# Recognizing a mixed polar and nonpolar site with a nanobody

A surface that mixes charged and nonpolar groups poses a chemical problem: a binder must cover the nonpolar parts without leaving a buried charge unpaired. The site considered here, formed mostly by helices and a loop, belongs to a solute-binding protein family 3/N-terminal domain-containing protein from Alphaproteobacteria. All structures and outcomes below are computed predictions, untested by experiment.

Target sequence: MIPEGPIVFAYLDEPPFCWPAAGGTAQGCDVELVTAALEALGIIEFEQRLTTFAELLPGLASGRWTMTTPLFVTAERQKLVDFSQPVWALADGLLVRSADRERLTGYRAVASTATRLVVVGGQVQEQAGLAAGIAAERVIRVATQEEAVATVRNGDADAYASVAMAHRGYLARQPDDKLAVVTVAADEGSPAAGAFAFGKQHAALRERFDGALTGLIGSLWHRAMMARHGFPAGEY

Starting nanobody: QVQLQESGGGLVQPGGSLRLSCAASGTPISTLLLGWYRQAPGKERELVASISILDKTKYAESVEGRFTISRDNVKNTLYLQMNSLKPEDTAMYYCRDRFRNSWGQGTQVTVSS

A model of the two together, with the target as the first chain:
Amino acid sequence: MIPEGPIVFAYLDEPPFCWPAAGGTAQGCDVELVTAALEALGIIEFEQRLTTFAELLPGLASGRWTMTTPLFVTAERQKLVDFSQPVWALADGLLVRSADRERLTGYRAVASTATRLVVVGGQVQEQAGLAAGIAAERVIRVATQEEAVATVRNGDADAYASVAMAHRGYLARQPDDKLAVVTVAADEGSPAAGAFAFGKQHAALRERFDGALTGLIGSLWHRAMMARHGFPAGEY
Amino acid sequence: QVQLQESGGGLVQPGGSLRLSCAASGTPISTLLLGWYRQAPGKERELVASISILDKTKYAESVEGRFTISRDNVKNTLYLQMNSLKPEDTAMYYCRDRFRNSWGQGTQVTVSS
Repeated sequence: MIPEGPIVFAYLDEPPFCWPAAGGTAQGCDVELVTAALEALGIIEFEQRLTTFAELLPGLASGRWTMTTPLFVTAERQKLVDFSQPVWALADGLLVRSADRERLTGYRAVASTATRLVVVGGQVQEQAGLAAGIAAERVIRVATQEEAVATVRNGDADAYASVAMAHRGYLARQPDDKLAVVTVAADEGSPAAGAFAFGKQHAALRERFDGALTGLIGSLWHRAMMARHGFPAGEY
Repeated sequence: QVQLQESGGGLVQPGGSLRLSCAASGTPISTLLLGWYRQAPGKERELVASISILDKTKYAESVEGRFTISRDNVKNTLYLQMNSLKPEDTAMYYCRDRFRNSWGQGTQVTVSS
């Protein structure tokens, strides 16, 4: 059954996953996937709203939006929202100044060197850094990817933790040879699953959306689309 | 850049048929999410037909049973077969790629005696 009200999709400016583009249509691998899945359900038009990470879950709770771009699935978040099936599993990475790439190789290196970590507040990498022994006063929280990158560039932080592909996507769009990406080794964190999040009142829509995702994920179309966005085969 | 070019419009009598084509260039049509839209004078553009990545089709109620959307990946072309045409089908017809919100230039269909 097609929902009666407009679907509102909340997204972030975080290439290659999603970003605002000319012409008013969001772009990115997560946007193409949500668009294809909704169209398979007969939902041709939906609203796209740019927001920040900290607003994604509150906006689902308040009904400001129906669903969001994928988030890492956690037990705590599952209490608050209804997740789709996973759509990718991605490794963490550090964005560092190029001179530091051999020194700041993961969370433990940041913990042991008295350096500062920046994260987008509320993302799972915040807790990963703390669990690795980075002192709380050395963790800086910002609202957006752009702010986090600027913090590393200007020297207010030494490493920005996110998924490695988010860092690669940023640098692909805004090249800067003074910054480098260091993939965090699996022994400091296994790749975690990301899934679209829905308000719990929209569980019926989420179930139908999962049906569409089952047909799309892993298809020839999906693999080609992910490759166009820079995701190597077998690494998502 | 994806480019979309419509063709096949024209003047036709009520009850007649036309086949519209939308030729895609710059990328394989199989990577696009395509649909046909139309705009009558003084009206907003409306969806006529769409075909999903999973080959699910959707039609406007006013054309269902009369119009058929299809695509040919070898010719890199989207089609709209329009049968039993009515004067109210008179409009400029456009193809659109939903992923990039890209539109063709349109082809005019005029149904009149």

Numbering runs sequentially along each chain and follows no antibody scheme. At the start, the binder's S50 and R98 make polar contacts with the target's helical glutamate E39, and the binder's L33 and S52 lie against it. The binder's I53, L54 and F99 cover a largely nonpolar region that includes target A36, A40, L216 and W221. Each design is compared with the current lead, initially this starting nanobody.

## S52P

S52P, in the binder's CDR2, is predicted to be harmful. The serine rests against target E39 and A40, whereas proline only grazes E39. Elsewhere, binder L33, K58 and F99 lose contact with target T35, I44 and A36, respectively. Binder T31 reaches target R228 and K58 gains a hydrogen bond to the E39 backbone, evidently without compensating. Proline's rigid ring may shift how the loop sits.

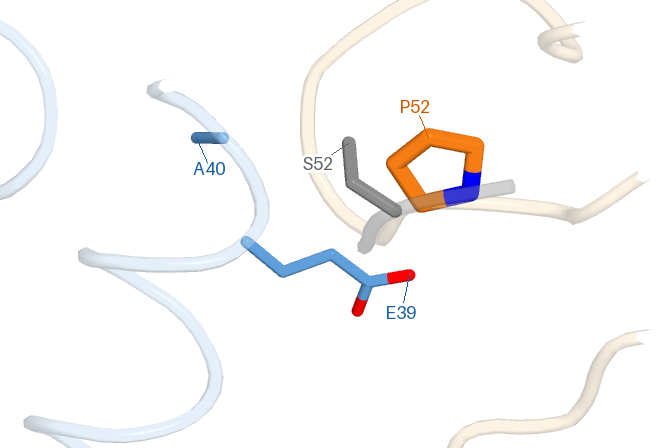
S52P beside target E39 and A40, with the old side chain in gray, the new one in orange and target residues in blue. Only one of the repeated predictions is pictured each time, with dashes for its possible hydrogen bonds; some don't hold up in repeat predictions, and the text doesn't count them.

## S50L and S52K

Combining S50L and S52K in CDR2 brings a large predicted loss. The original serines both meet target E39, S50 through a hydrogen bond, and the variant has no reliable modelled placement. Leucine cannot make that bond, and lysine may be too long for the space beside target A40, but their effects cannot be separated.

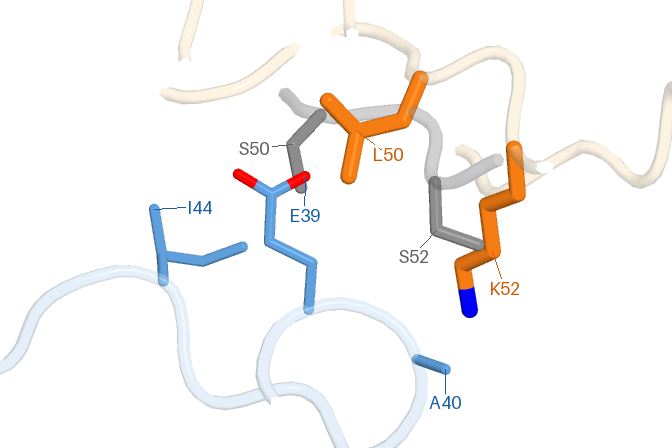
S50L and S52K with target E39, A40 and I44.

## T31I

With T31I in CDR1, the modelled interaction gets weaker. Threonine only brushes target W221 and R228, while isoleucine settles against W221. A nonpolar side chain on an indole ring would ordinarily seem favorable, so the contacts do not explain the loss.

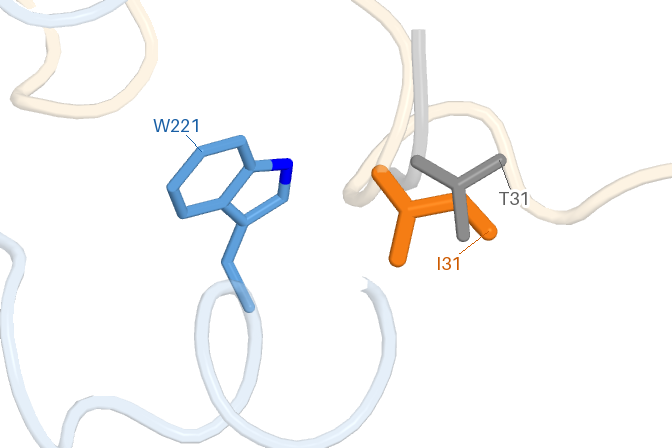
T31I with target W221.

## L34I and S50R

The design carrying L34I in CDR1 and S50R in CDR2 is inferior by the score. Neither residue at binder position 34 holds a steady contact with the target. R50 replaces serine's hydrogen bond to target E39 with a salt bridge and lies against E39 and I44, while binder T31 gains contact with target R228.

However, binder R98 loses its own salt bridge to E39, S52 leaves that glutamate, and K58 leaves I44. The new arginine may simply displace existing partners, although L34I could also contribute.

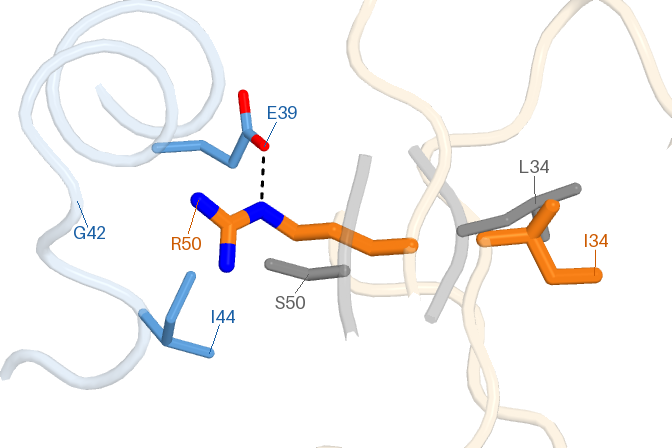
L34I and S50R with target E39, G42 and I44.

## R98K

R98K, in CDR3, is predicted to be helpful. Like arginine, lysine forms a salt bridge with target E39 and a hydrogen bond to the backbone of I44. Its packing moves from I44 to T35, on the helix that carries E39. The slimmer side chain may fit this space better while supplying the same charge. This design becomes the current lead, and K98 is carried forward.

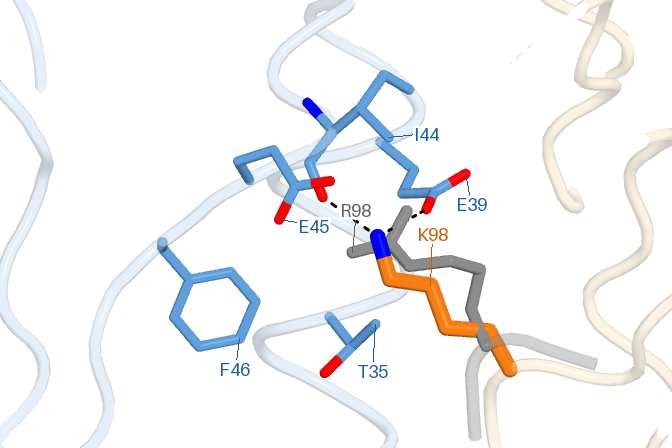
R98K with target T35, E39, I44, E45 and F46.

## F99K

The design with F99K in CDR3 is predicted to bind far more weakly. Phenylalanine covers target E32, T35, A36 and W221, whereas the lysine variant cannot be positioned with confidence. Although E32 offers an opposite charge, this patch probably needs a broad nonpolar face more than another ion pair.

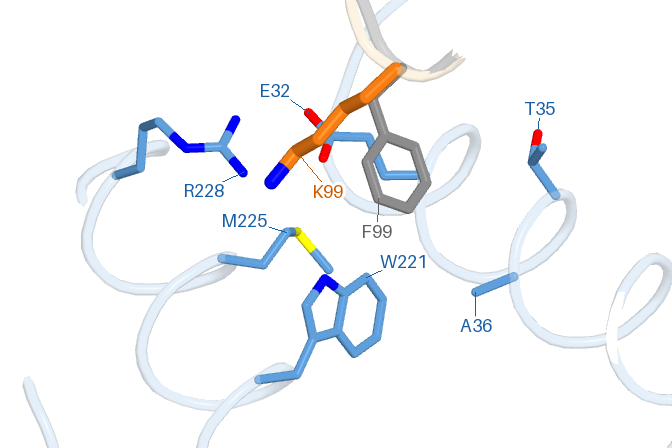
F99K, overlaid on the earlier design's pose, with target E32, T35, A36, W221, M225 and R228.

## L33N and I53V

Together, L33N in CDR1 and I53V in CDR2 are predicted to be very harmful. In the current lead, L33 lies against target T35 and E39, and I53 against L216 and W221. No dependable complex emerges for the variant. Both substitutions reduce nonpolar surface, one through a polar amide and the other by removing a carbon, and either could be responsible.

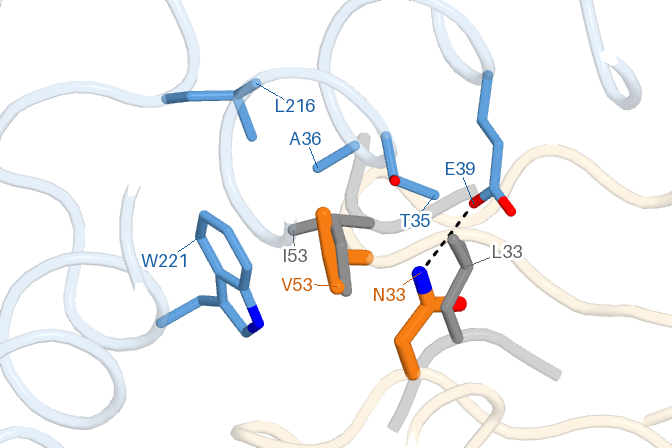
L33N and I53V with target T35, A36, E39, L216 and W221.

## I53G

I53G on its own makes the modelled interaction much weaker. Glycine removes the side chain that meets target L216 and W221, and the nanobody's placement becomes uncertain. Uncovering these hydrophobic residues probably costs important packing, and glycine may also loosen CDR2.

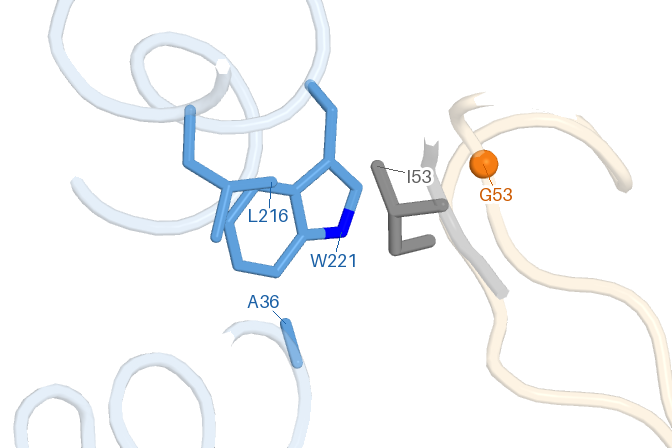
I53G, overlaid on the earlier design's pose, with target A36, L216 and W221.

## S52D and R100K

A design with S52D in CDR2 and R100K in CDR3 is far inferior by the score. It yields no trustworthy binding geometry, so only the old contacts offer clues. S52 adjoins target E39 and A40, where aspartate would bring two negative charges together. R100 sits near the positive target R228, and lysine preserves that like-charge pairing. Repulsion from E39 is a plausible cause, but neither substitution is tested alone.

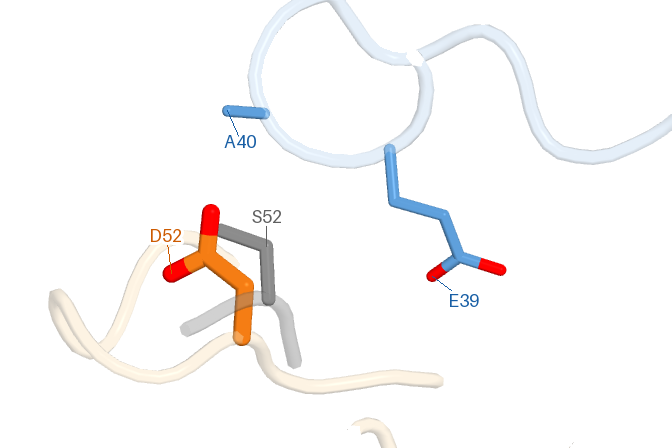
S52D, overlaid on the earlier design's pose, with target E39 and A40.

## L33R

L33R produces a large predicted loss. Leucine lies against target T35 and E39, and with arginine the model finds no convincing arrangement of the complex. A positive charge near E39 might look attractive, but binder K98 already pairs with that glutamate. The long, charged side chain probably fits poorly where the compact leucine sits.

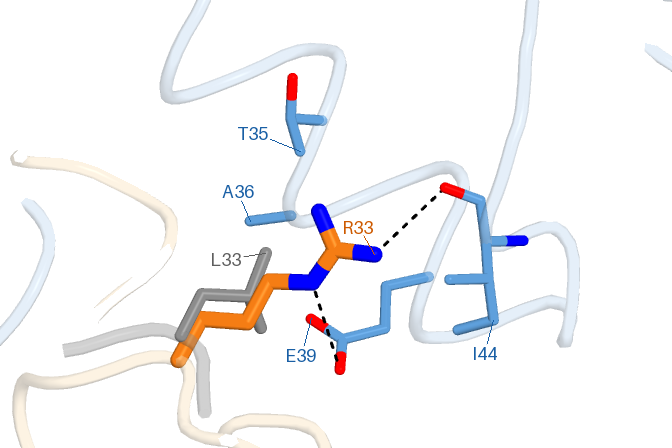
L33R with target T35, A36, E39 and I44.

## L33K

With L33K, the nanobody is predicted to bind much more weakly. Its position is again unresolved, leaving no clear replacement for leucine's contacts with target T35 and E39. Since lysine is slimmer than arginine, the guanidinium group alone cannot account for both results. Burying a charge or losing leucine's shape may be the shared problem.

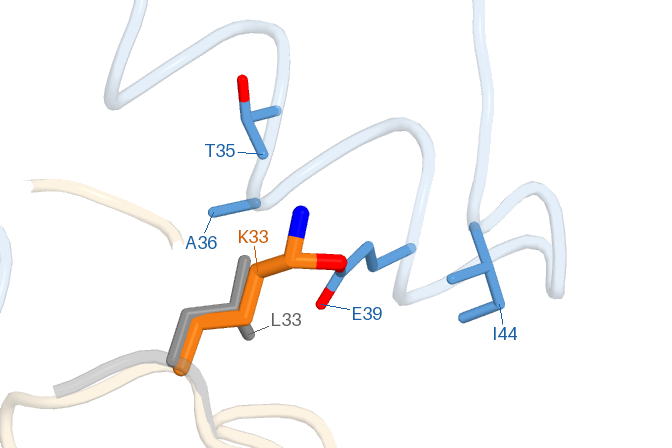
L33K with target T35, A36, E39 and I44.

## S50M and N101H

Pairing S50M in CDR2 with N101H in CDR3 gives a predicted gain. In the K98 background, S50 makes only glancing contact with target E39 and I44, whereas methionine packs against both. N101 just skims target T25, and histidine has no persistent partner.

The wider interface also adjusts. Binder T31 gains contacts with target L220 and A224, binder L33 moves from target T35 and E39 to A36, and binder K58 loses its hydrogen bond to the backbone of target G42. Flexible methionine plausibly fills spare room, but the gain belongs to the pair. Both substitutions join K98 in the current lead.

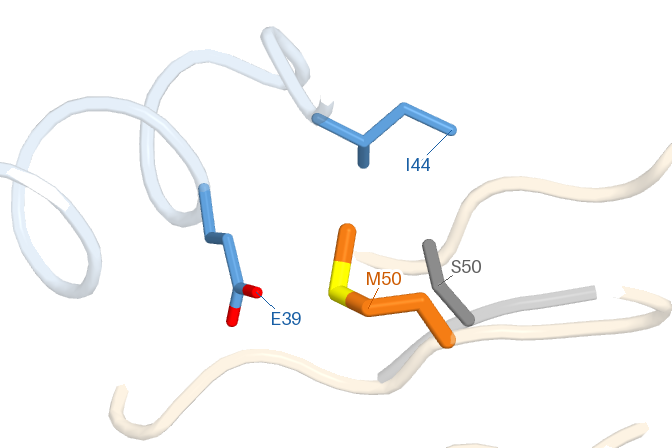
S50M with target E39 and I44.

## K58L

K58L, in CDR2, is inferior by the score. Lysine and leucine both rest on target G42 and I44, so the contacts leave the difference unexplained. Lysine's positive charge may suit the surroundings of the acidic E39, or its flexibility may suit the target loop.

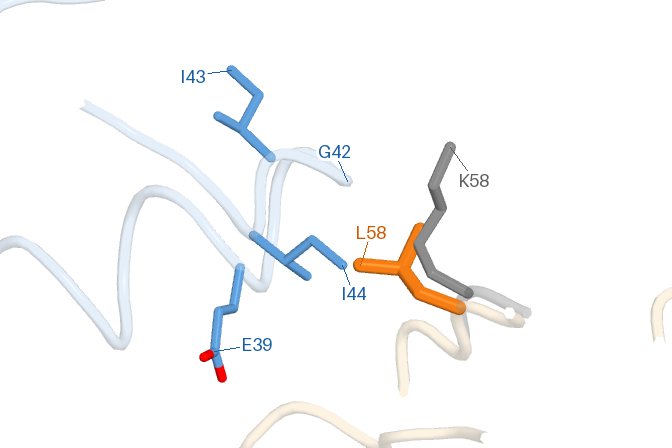
K58L with target E39, G42, I43 and I44.

## M50Y and K58L

When M50Y accompanies K58L, the modelled interaction gets much weaker. Tyrosine keeps methionine's contact with target E39 and adds a hydrogen bond, but gives up I44. L58 still touches target G42 and I44. Elsewhere, binder L33 loses target A36, and binder K98 loses its hydrogen bond to the I44 backbone.

The loss exceeds that of K58L alone, which points to an added cost from tyrosine in this background. Its rigid ring may disturb more than its hydrogen bond repays.

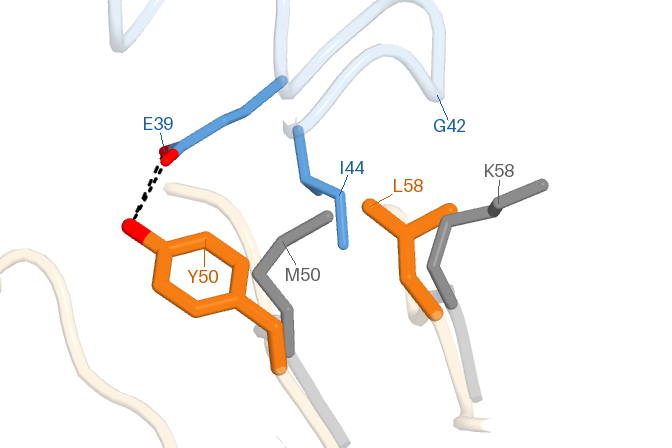
M50Y and K58L with target E39, G42 and I44.

## L33F

L33F is predicted to be strongly harmful. In the current lead, leucine nestles against target A36 and W221, but the phenylalanine variant has no well-defined position on the target. Nonpolar character alone therefore seems insufficient. Together with the arginine and lysine results, this suggests a space suited to leucine's size and shape.

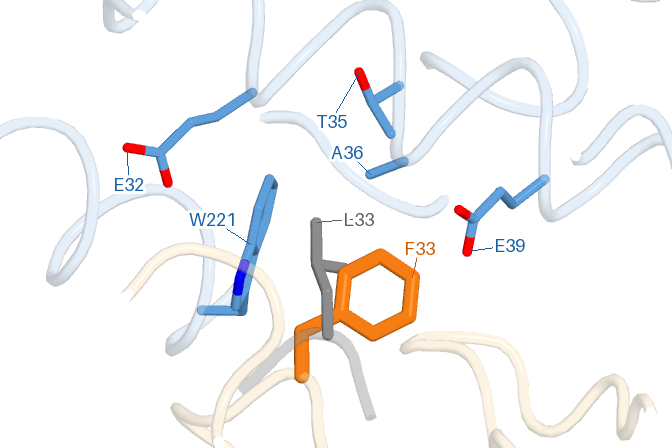
L33F with target E32, T35, A36, E39 and W221.

## L54Y

L54Y, in CDR2, leads to a large predicted loss. Leucine fits among target A40, A212, G215 and L216, and with tyrosine the complex cannot be modelled reliably. Small alanine and glycine residues let a partner approach the helical backbone closely, which may leave little room for a longer aromatic side chain.

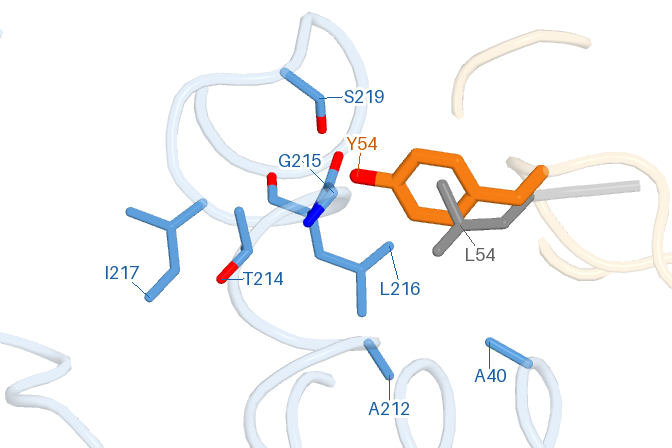
L54Y, overlaid on the earlier design's pose, with target A40, A212, T214, G215, L216, I217 and S219.

## The resulting nanobody

The best design overall carries S50M, R98K and N101H. It is far superior to the starting nanobody by the score, and its interface is predicted with confidence.

Final sequence: QVQLQESGGGLVQPGGSLRLSCAASGTPISTLLLGWYRQAPGKERELVAMISILDKTKYAESVEGRFTISRDNVKNTLYLQMNSLKPEDTAMYYCRDKFRHSWGQGTQVTVSS

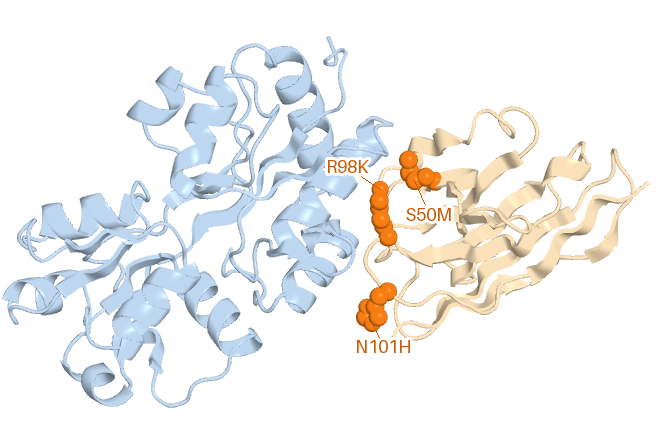
The whole final complex, with the target in pale blue, the binder in pale orange and side chains that differ from the start as orange spheres.

## What this target wants from a binder

The predictions favor closely fitted nonpolar side chains on the target's helices. Binder L33 covers target A36 and W221, I53 covers L216 and W221, and L54 fits among A40, A212, G215 and L216. Binder F99 supplies an aromatic face, lying against target V31, E32 and T35 in the final design.

Around target E39, they favor lysine at binder position 98, which pairs with the glutamate and hydrogen bonds to the I44 backbone. Serine is the preferred residue tried at position 52. Flexible methionine at position 50 appears to suit E39 and I44, though its benefit is seen only alongside H101. At the edges, the predictions prefer threonine to isoleucine at binder position 31 and lysine to leucine at 58.

They disfavor positive charges at binder positions 33 and 99, aromatic rings at 33 and 54, glycine at 53 and proline at 52. Combined substitutions also suggest caution with arginine or tyrosine at 50 and with either charge at 52. On this site, a new salt bridge or hydrogen bond appears to offer little if the surrounding fit is disturbed.